# A helical minibinder against glycine cleavage system H protein

The most distinctive residue of this site is a loop lysine, which carries the lipoyl cofactor of the target, glycine cleavage system H protein.

Target sequence: MALRALASRTVAALRISSRADRFVPIRTFSSKFPEDLKYAKTHEWLKAEGEKGTMGLTSFAVEELGDVVYVELPDVGSKYESGESICTVESVKASSSVYAPAGGEVLEVNESLKDAPERLNKEPYGEWLVKLKLANAKDLDSLLDAHAYHAVTKKEKH

Starting binder: SSPEERALEKDEQEGLANLERMMGKVRQEFAENPEMTREEFDELMRFFGKVRARVHEVYERKLAKARRRLAAQ

Modelled complex:
């Protein structure tokens, strides 16, 4: 039996105490993507507001990851290219790279994820990872709208 | 140490404390759930050990970078 299968069973048991979590169908949440965001095929979202962008992981990404136990956030002031690994997420299933959906300089990181990384599982669109000063508006041209991103997730489910 | 170094050390301790809390829940589950085998417990504790080592490596790198910046000032 694979180590990830054993870890997944045990961590699922640890999550049973919350009444709010017992009855929510996960499939329903993973099928809906905010329309005001842009998306990468690697499952990051971006909200661009002028020269600034806020980025995070989609509900589809966090569902595939399972329970997040640690998030490696970048240093404020560091610069990244579009598509470059900017964060790492450790979950009970996997260690996964998070890629910058657009290039820029790190303005801010979400401090709440340092001591409560599991918030990413509960609020993927509210718990952003990084705020960037966008280097090049053309980076947004390769990103997907919610409808196109939904099509990407449907192919990966099958 | 500098304020930046102290902030990084605090961030590391917060990440480690969160991992210890999760490991405590696994110990409680092992004590209370007869269906959880010793092999499953040991594998999960090894997993948390790897994540703990990862946290330490990340903050060692961040501290080294911060010290280099301070030495250049």
């Amino acid at each position: 039996m694979a180590l990830r299968a054993l870890a997944s069973r045990t961590v699922a048991a640890l999550r049973i105490s919350s009444r709010a979590d017992r009855f929510v169908p996960i499939r329903t949440f993973s099928s809906k993507f905010p329309e005001d965001l842009k998306y990468a095929k690697t499952h990051e979202w971006l909200k661009a507001e002028g020269e600034k962008g806020t980025m995070g992981l989609t509900s589809f990404a966090v569902e595939e990851l399972g329970d997040v136990v640690y998030v490696e956030l970048p240093d404020v002031g560091s610069k990244y290219e579009s598509g470059e690994s900017i964060c790492t997420v450790e979950s009970v299933k996997a260690s996964s790279s998070v890629y910058a959906p657009a290039g820029g300089e790190v303005l801010e990181v979400n401090e709440s994820l340092k001591d409560a990384p599991e918030r990413l599982n509960k609020e993927p669109y509210g718990e952003w990872l990084v705020k960037l000063k966008l280097a090049n508006a053309k980076d947004l041209d390769s990103l997907l709208d919610a409808h196109a991103y939904h099509a990407v997730t449907k192919k990966e489910k099958h | 140490s500098s304020p930046e170094e102290r902030a990084l050390e605090k961030d590391e301790q917060e990440g480690l404390a969160n991992l210890e809390r999760m490991m405590g829940k696994v110990r409680q589950e092992f004590a209370e759930n007869p269906e959880m085998t010793r092999e499953e417990f040991d594998e999960l504790m090894r997993f948390f050990g790897k994540v703990r080592a990862r946290v330490h490596e990340v903050y060692e790198r961040k501290l080294a970078k911060a010290r280099r910046r301070l030495a250049a000032q």

That lysine, Lys93, follows Val92 and lies near a target strand bearing Val69, Tyr70 and Glu72. The binder's second helix lay along this strand, while its first helix reached target Lys114. All structures and effects on binding were computed, not measured, and may be mistaken. Each mutant was compared with the parent, the best design up to that point.

## Mutant 1: F47Y

F47Y added a hydroxyl to binder Phe47, which rested against target Val69, Ser91 and Val92 from the second helix. Predicted binding was reduced. The mutant could not be placed reliably, but the hydroxyl may have been hard to accommodate on a rigid ring lying against valines.

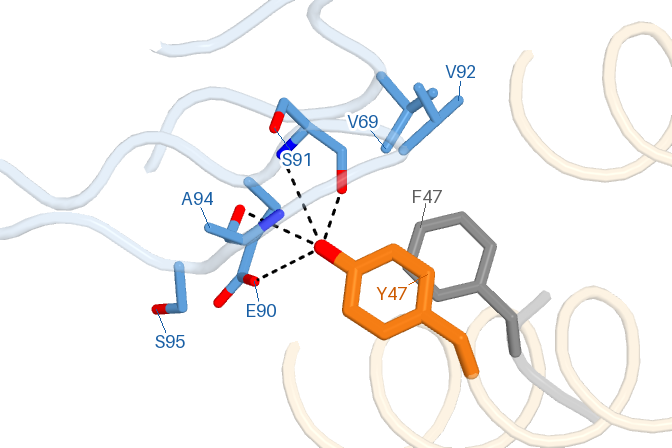
F47Y with target Val69, Glu90, Ser91, Val92, Ala94 and Ser95, showing the old side chain in gray, the new one in orange and target residues in blue. The close-ups each come from a single predicted structure, whose polar contacts are dashed; the description keeps to bonds found in a majority of the models.

## Mutant 2: R61N

Binder Arg61, in the second helix, formed a salt bridge with target Glu72. R61N left predicted binding essentially unchanged, and the parent was kept. Asparagine found no lasting partner, the binder shifted, and its Arg54 lost a hydrogen bond to target Thr88. The bridge from position 61 therefore seemed dispensable, perhaps because Arg54 also paired with Glu72.

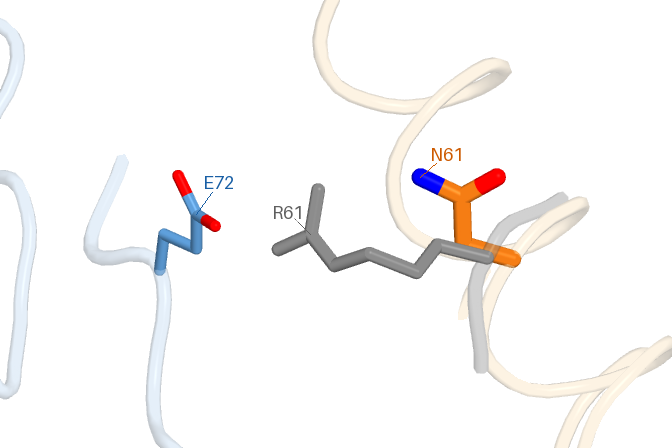
R61N beside target Glu72.

## Mutant 3: K65Y

K65Y put an aromatic ring late in the second helix, where binder Lys65 had paired with target Asp75. The mutant came out behind in the prediction. Its placement was uncertain, though the likely cost was the positive charge, since tyrosine cannot form a salt bridge with aspartate.

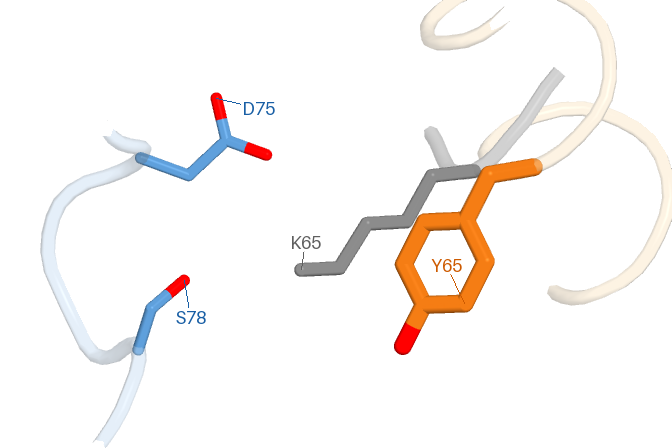
K65Y with target Asp75 and Ser78.

## Mutant 4: M36R and R54P

M36R changed a binder loop residue with no stable target contact. R54P replaced a second-helix arginine that formed salt bridges with target Glu72 and Glu90 and a hydrogen bond with Thr88. Predicted affinity decreased sharply, and no dependable complex emerged. Proline was the natural suspect, as it removes those interactions and disrupts helices, but neither mutation was tested alone.

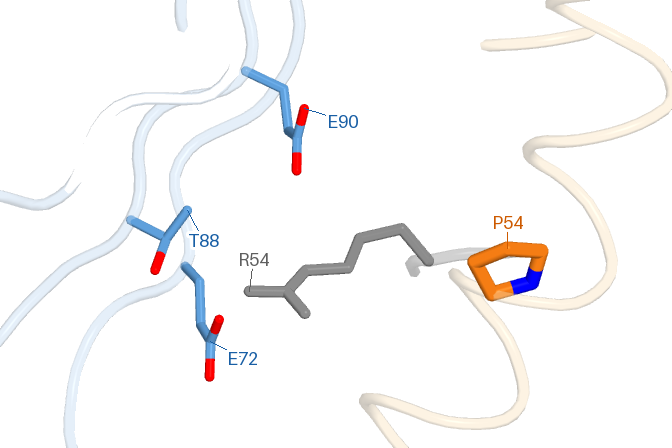
R54P laid onto the parent's pose, with target Glu72, Thr88 and Glu90.

## Mutant 5: M36Q and R61H

M36Q altered the same binder loop position, while R61H replaced the arginine paired with target Glu72. By the model, this mutant was much less likely to bind, and its position was unresolved. The lost bridge was a poor explanation, given that R61N had been tolerated. Histidine may have fitted badly, or Met36 may have supported the binder's fold.

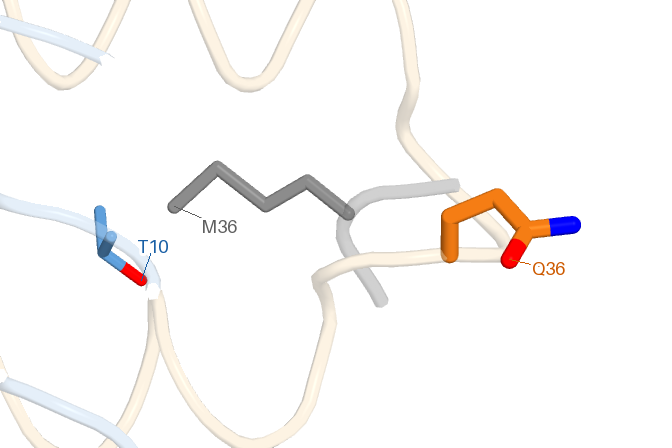
M36Q superimposed on the parent's pose, with target Thr10.

## Mutant 6: V51F

V51F enlarged binder Val51, a second-helix residue that sat against target Val69. The mutation was predicted to impair binding severely. No trustworthy arrangement was found, but a phenyl ring plausibly needed more room than was available between helix and strand.

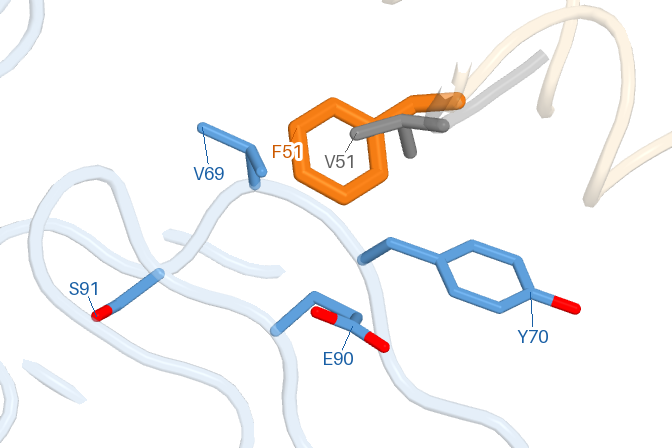
V51F with target Val69, Tyr70, Glu90 and Ser91.

## Mutant 7: D11L

In the first helix, binder Asp11 lay against target Lys114 and formed a salt bridge with it, while also sitting near the like-charged Glu111. With D11L, predicted binding was greatly reduced and the binding geometry became uncertain. Leucine removed both attraction and repulsion, which suggested that the pairing with Lys114 mattered more.

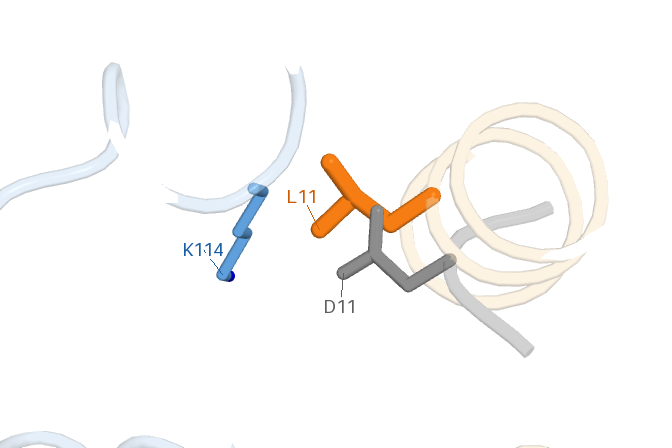
D11L beside target Lys114.

## Mutant 8: E29R

E29R reversed the charge of binder Glu29, a first-helix residue without a persistent target contact. Predicted affinity decreased, and the model could not settle on a complex. The parent's contacts did not explain this result.

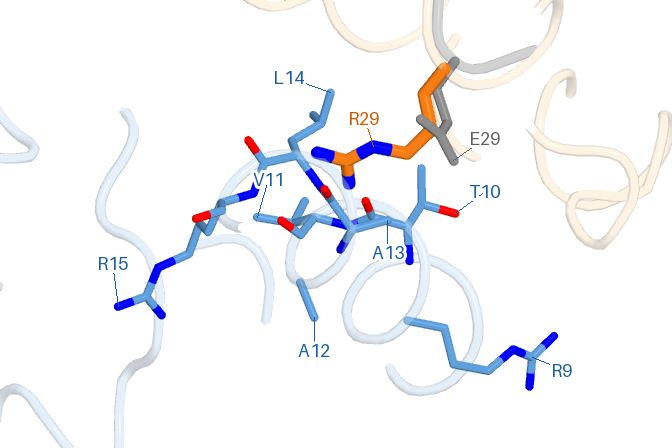
E29R laid onto the parent's pose, with the target stretch from Arg9 to Arg15.

## Mutant 9: V58M

Binder Val58 leaned on target Glu72 from the second helix, and V58M lengthened this side chain. In the prediction, the mutant fell far behind the parent. Its contacts could not be assigned reliably. As at position 51, a compact residue may have been needed to let the helix lie close to the strand.

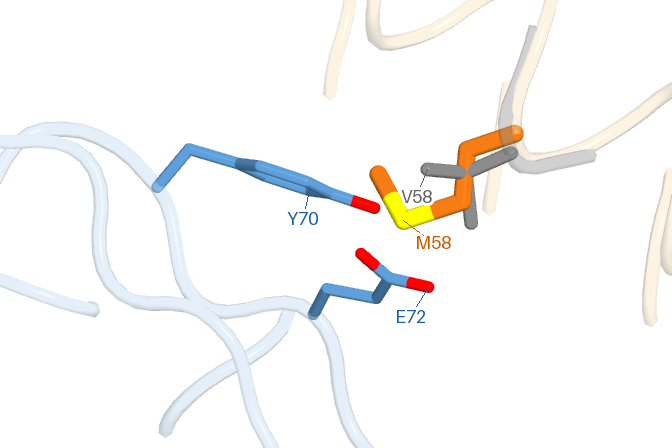
V58M superimposed on the parent's pose, with target Tyr70 and Glu72.

## Mutant 10: F47M and K62N

F47M replaced the binder ring touching target Val69, Ser91 and Val92. Farther along that helix, K62N removed a lysine that paired with target Asp75 and hydrogen-bonded to the backbone of Leu73. Together they were predicted to impair binding heavily, leaving no credible pose. Asparagine lacks lysine's reach and charge, and methionine packs differently from a ring, so either could have contributed.

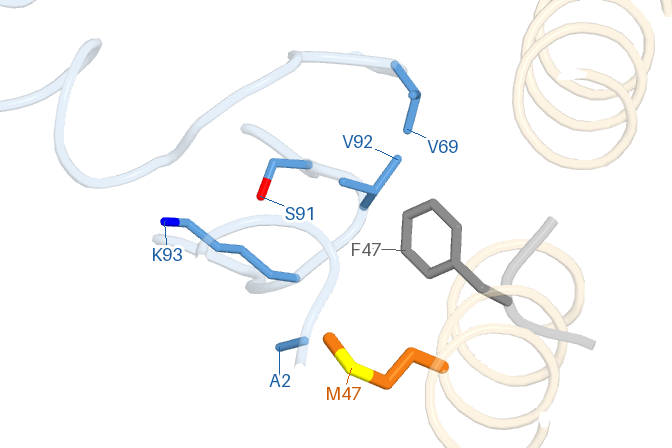
F47M with target Ala2, Val69, Ser91, Val92 and Lys93.

## Mutant 11: V26H

V26H introduced a polar ring at binder Val26, which had no consistent target partner from its place in the first helix. The model rated the mutant less likely to bind and gave it no clear placement. Interface contacts offered no reason, although histidine might have disturbed packing between the binder's helices.

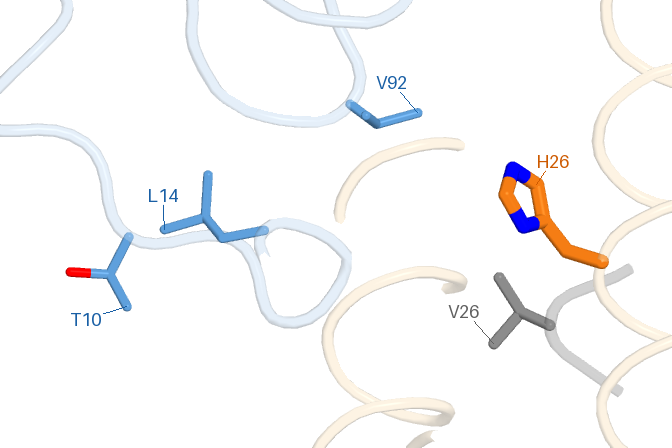
V26H with target Thr10, Leu14 and Val92.

## Mutant 12: K65R

K65R exchanged the binder lysine paired with target Asp75 for another basic residue. Predicted binding was improved, and this mutant became the parent. Arg65 kept the salt bridge, and binder Lys62 now also pressed against Asp75. Arginine's broad charged group may have met the carboxylate more easily. Taken with K65Y, this pointed to a preference for positive charge here.

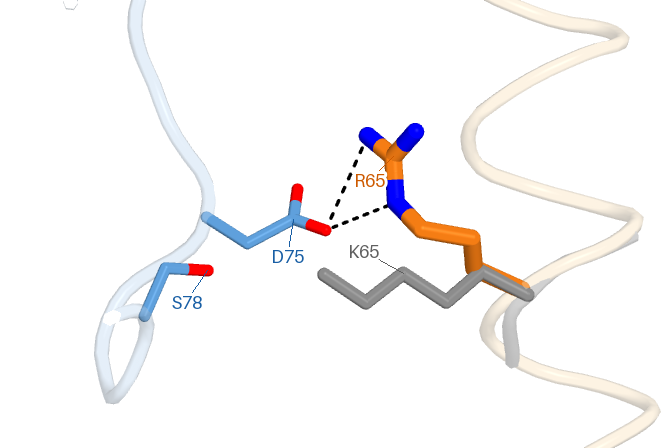
K65R with target Asp75 and Ser78.

## Mutant 13: E14R

E14R reversed the charge of binder Glu14, which lay against target Asp115 from the first helix. Predicted affinity increased greatly, and the mutation was carried forward with K65R.

Arg14 formed salt bridges with target Glu111 and Asp115, hydrogen-bonded to the Glu111 backbone, and rested on Lys114 despite their like charges. The binder shifted, and its Asn18 gained hydrogen bonds to the backbone of target Lys114 and Asp115. Turning repulsion between acids into attraction probably drove the gain.

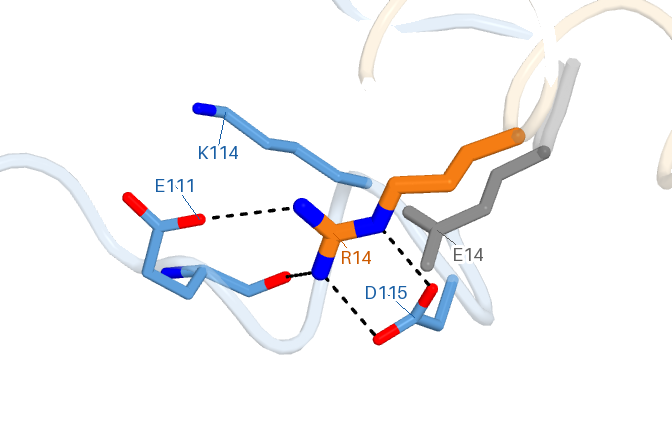
E14R with target Glu111, Lys114 and Asp115.

## Mutant 14: F47Q

F47Q substituted an amide for the binder ring that still covered target Val69, Ser91 and Val92. This mutant came out behind its parent in the prediction. Gln47 hydrogen-bonded to the Ser91 backbone and touched Val92, which binder Leu44 also reached in a shifted pose. These contacts apparently did not make up for the ring's hydrophobic packing, including that on Val69.

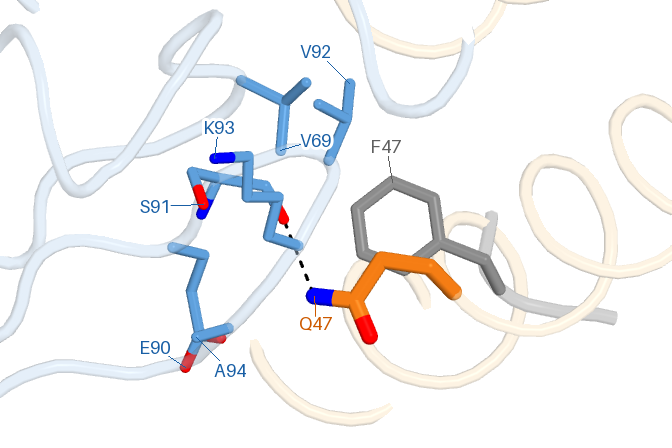
F47Q with target Val69 and the stretch from Glu90 to Ala94.

## Mutant 15: F47N and R61E

F47N took the same binder ring away from target Val69, Ser91 and Val92, and R61E reversed a charge paired with target Glu72. Predicted binding was reduced.

The pose moved, with Asn47 hydrogen-bonding to the backbone of target Val92 and binder Phe48 settling against that valine. Glu61 had no stable partner. Binder Arg14 lost its bridge to target Glu111 and moved away from Lys114, while binder Arg54 lost its packing against target Tyr70. Repulsion between Glu61 and Glu72 may have contributed, but the mutations' effects could not be separated.

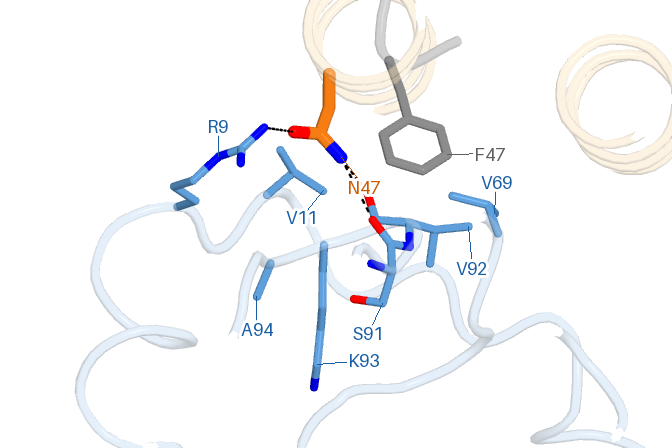
F47N with target residues including Val69, Ser91, Val92 and Lys93.

## Mutant 16: F47N and F48L

F47N was combined with F48L, its neighbor in the second helix. In the parent, Phe47 contacted target Val69, Ser91 and Val92, whereas Phe48 only grazed Val69. The pair was predicted to improve binding, and both mutations entered the parent.

Asn47 again hydrogen-bonded to the Val92 backbone, and Leu48 packed against the same residue. As the binder shifted, its Arg14, Asn18 and Leu19 gained packing on target Asp115, Pro117 and Val69, respectively. Target Glu111 was no longer close to binder Asp11 or bridged to Arg14, and binder Arg54 lost its hydrogen bond to target Thr88. A backbone bond beside an aliphatic contact may have suited the loop. F48L could not be credited alone, because mutant 15 also differed at position 61.

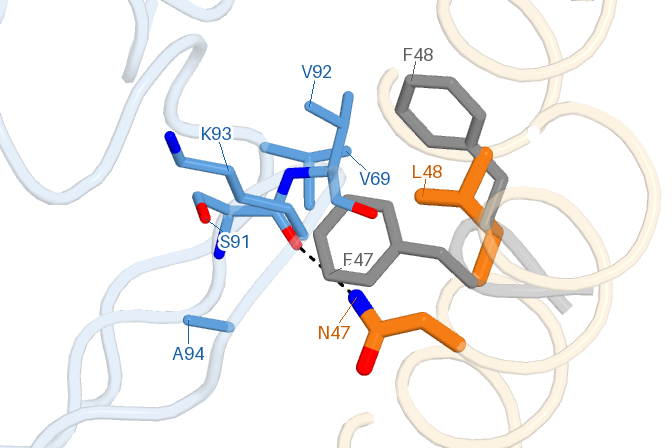
F47N and F48L with target Val69, Ser91, Val92, Lys93 and Ala94.

## Mutant 17: R21V

R21V shortened binder Arg21, a first-helix residue that only brushed target Asp115. Predicted affinity stayed about level, so the parent was retained. Val21 made no lasting target contact, while binder Asn47 gained a hydrogen bond to the backbone of target Lys93. Position 21 seemed to contribute little to the interface.

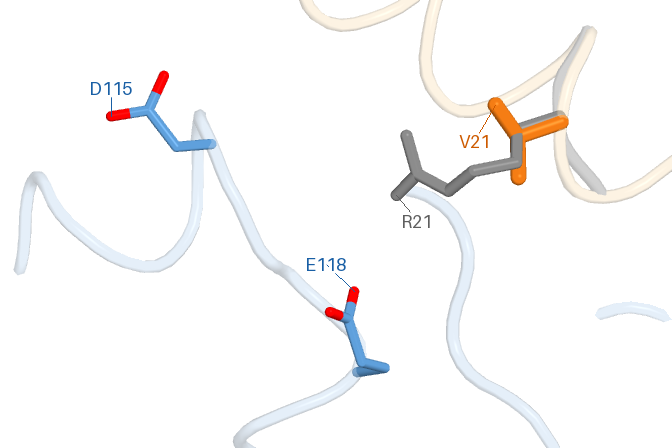
R21V with target Asp115 and Glu118.

## The best design

Mutant 16, carrying E14R, F47N, F48L and K65R, was the best overall. It came out far ahead of the start in the prediction, with a confidently modelled interface.

Final sequence: SSPEERALEKDEQRGLANLERMMGKVRQEFAENPEMTREEFDELMRNLGKVRARVHEVYERKLARARRRLAAQ

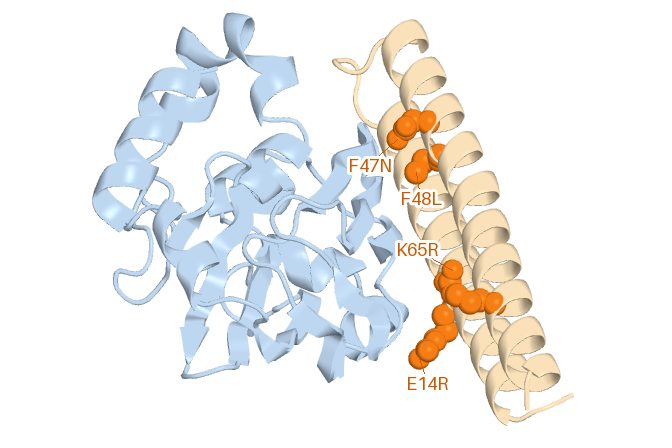
The whole final complex, with the target in pale blue, the binder in pale orange and side chains that differ from the start as orange spheres.

## What this target wants from a binder

The predictions favored matched charges at both ends of the interface. On the first helix, that meant an acid at position 11 for target Lys114 and arginine at 14 for Asp115. On the second, Lys62 and Arg65 met target Asp75, and Arg54 met Glu90. Binder Arg61 paired with target Glu72, although asparagine was tolerated there.

Between these ends, the favored design had compact valines at 51, 55 and 58 along target Val69, Tyr70 and Glu72, with binder Leu19 and Met22 also covering Val69. At the target's Val92 and Lys93 loop, it combined a backbone hydrogen bond from Asn47 with packing from Leu44 and Leu48.

The predictions argued against bulky residues at binder positions 51 and 58, an acid at 14, loss of charge at 11 or 65, tyrosine or glutamine as lone changes at 47, and probably proline within the second helix. They also counseled care at positions 26 and 29, where mutations reduced predicted binding even though the original residues had no steady hold on the target.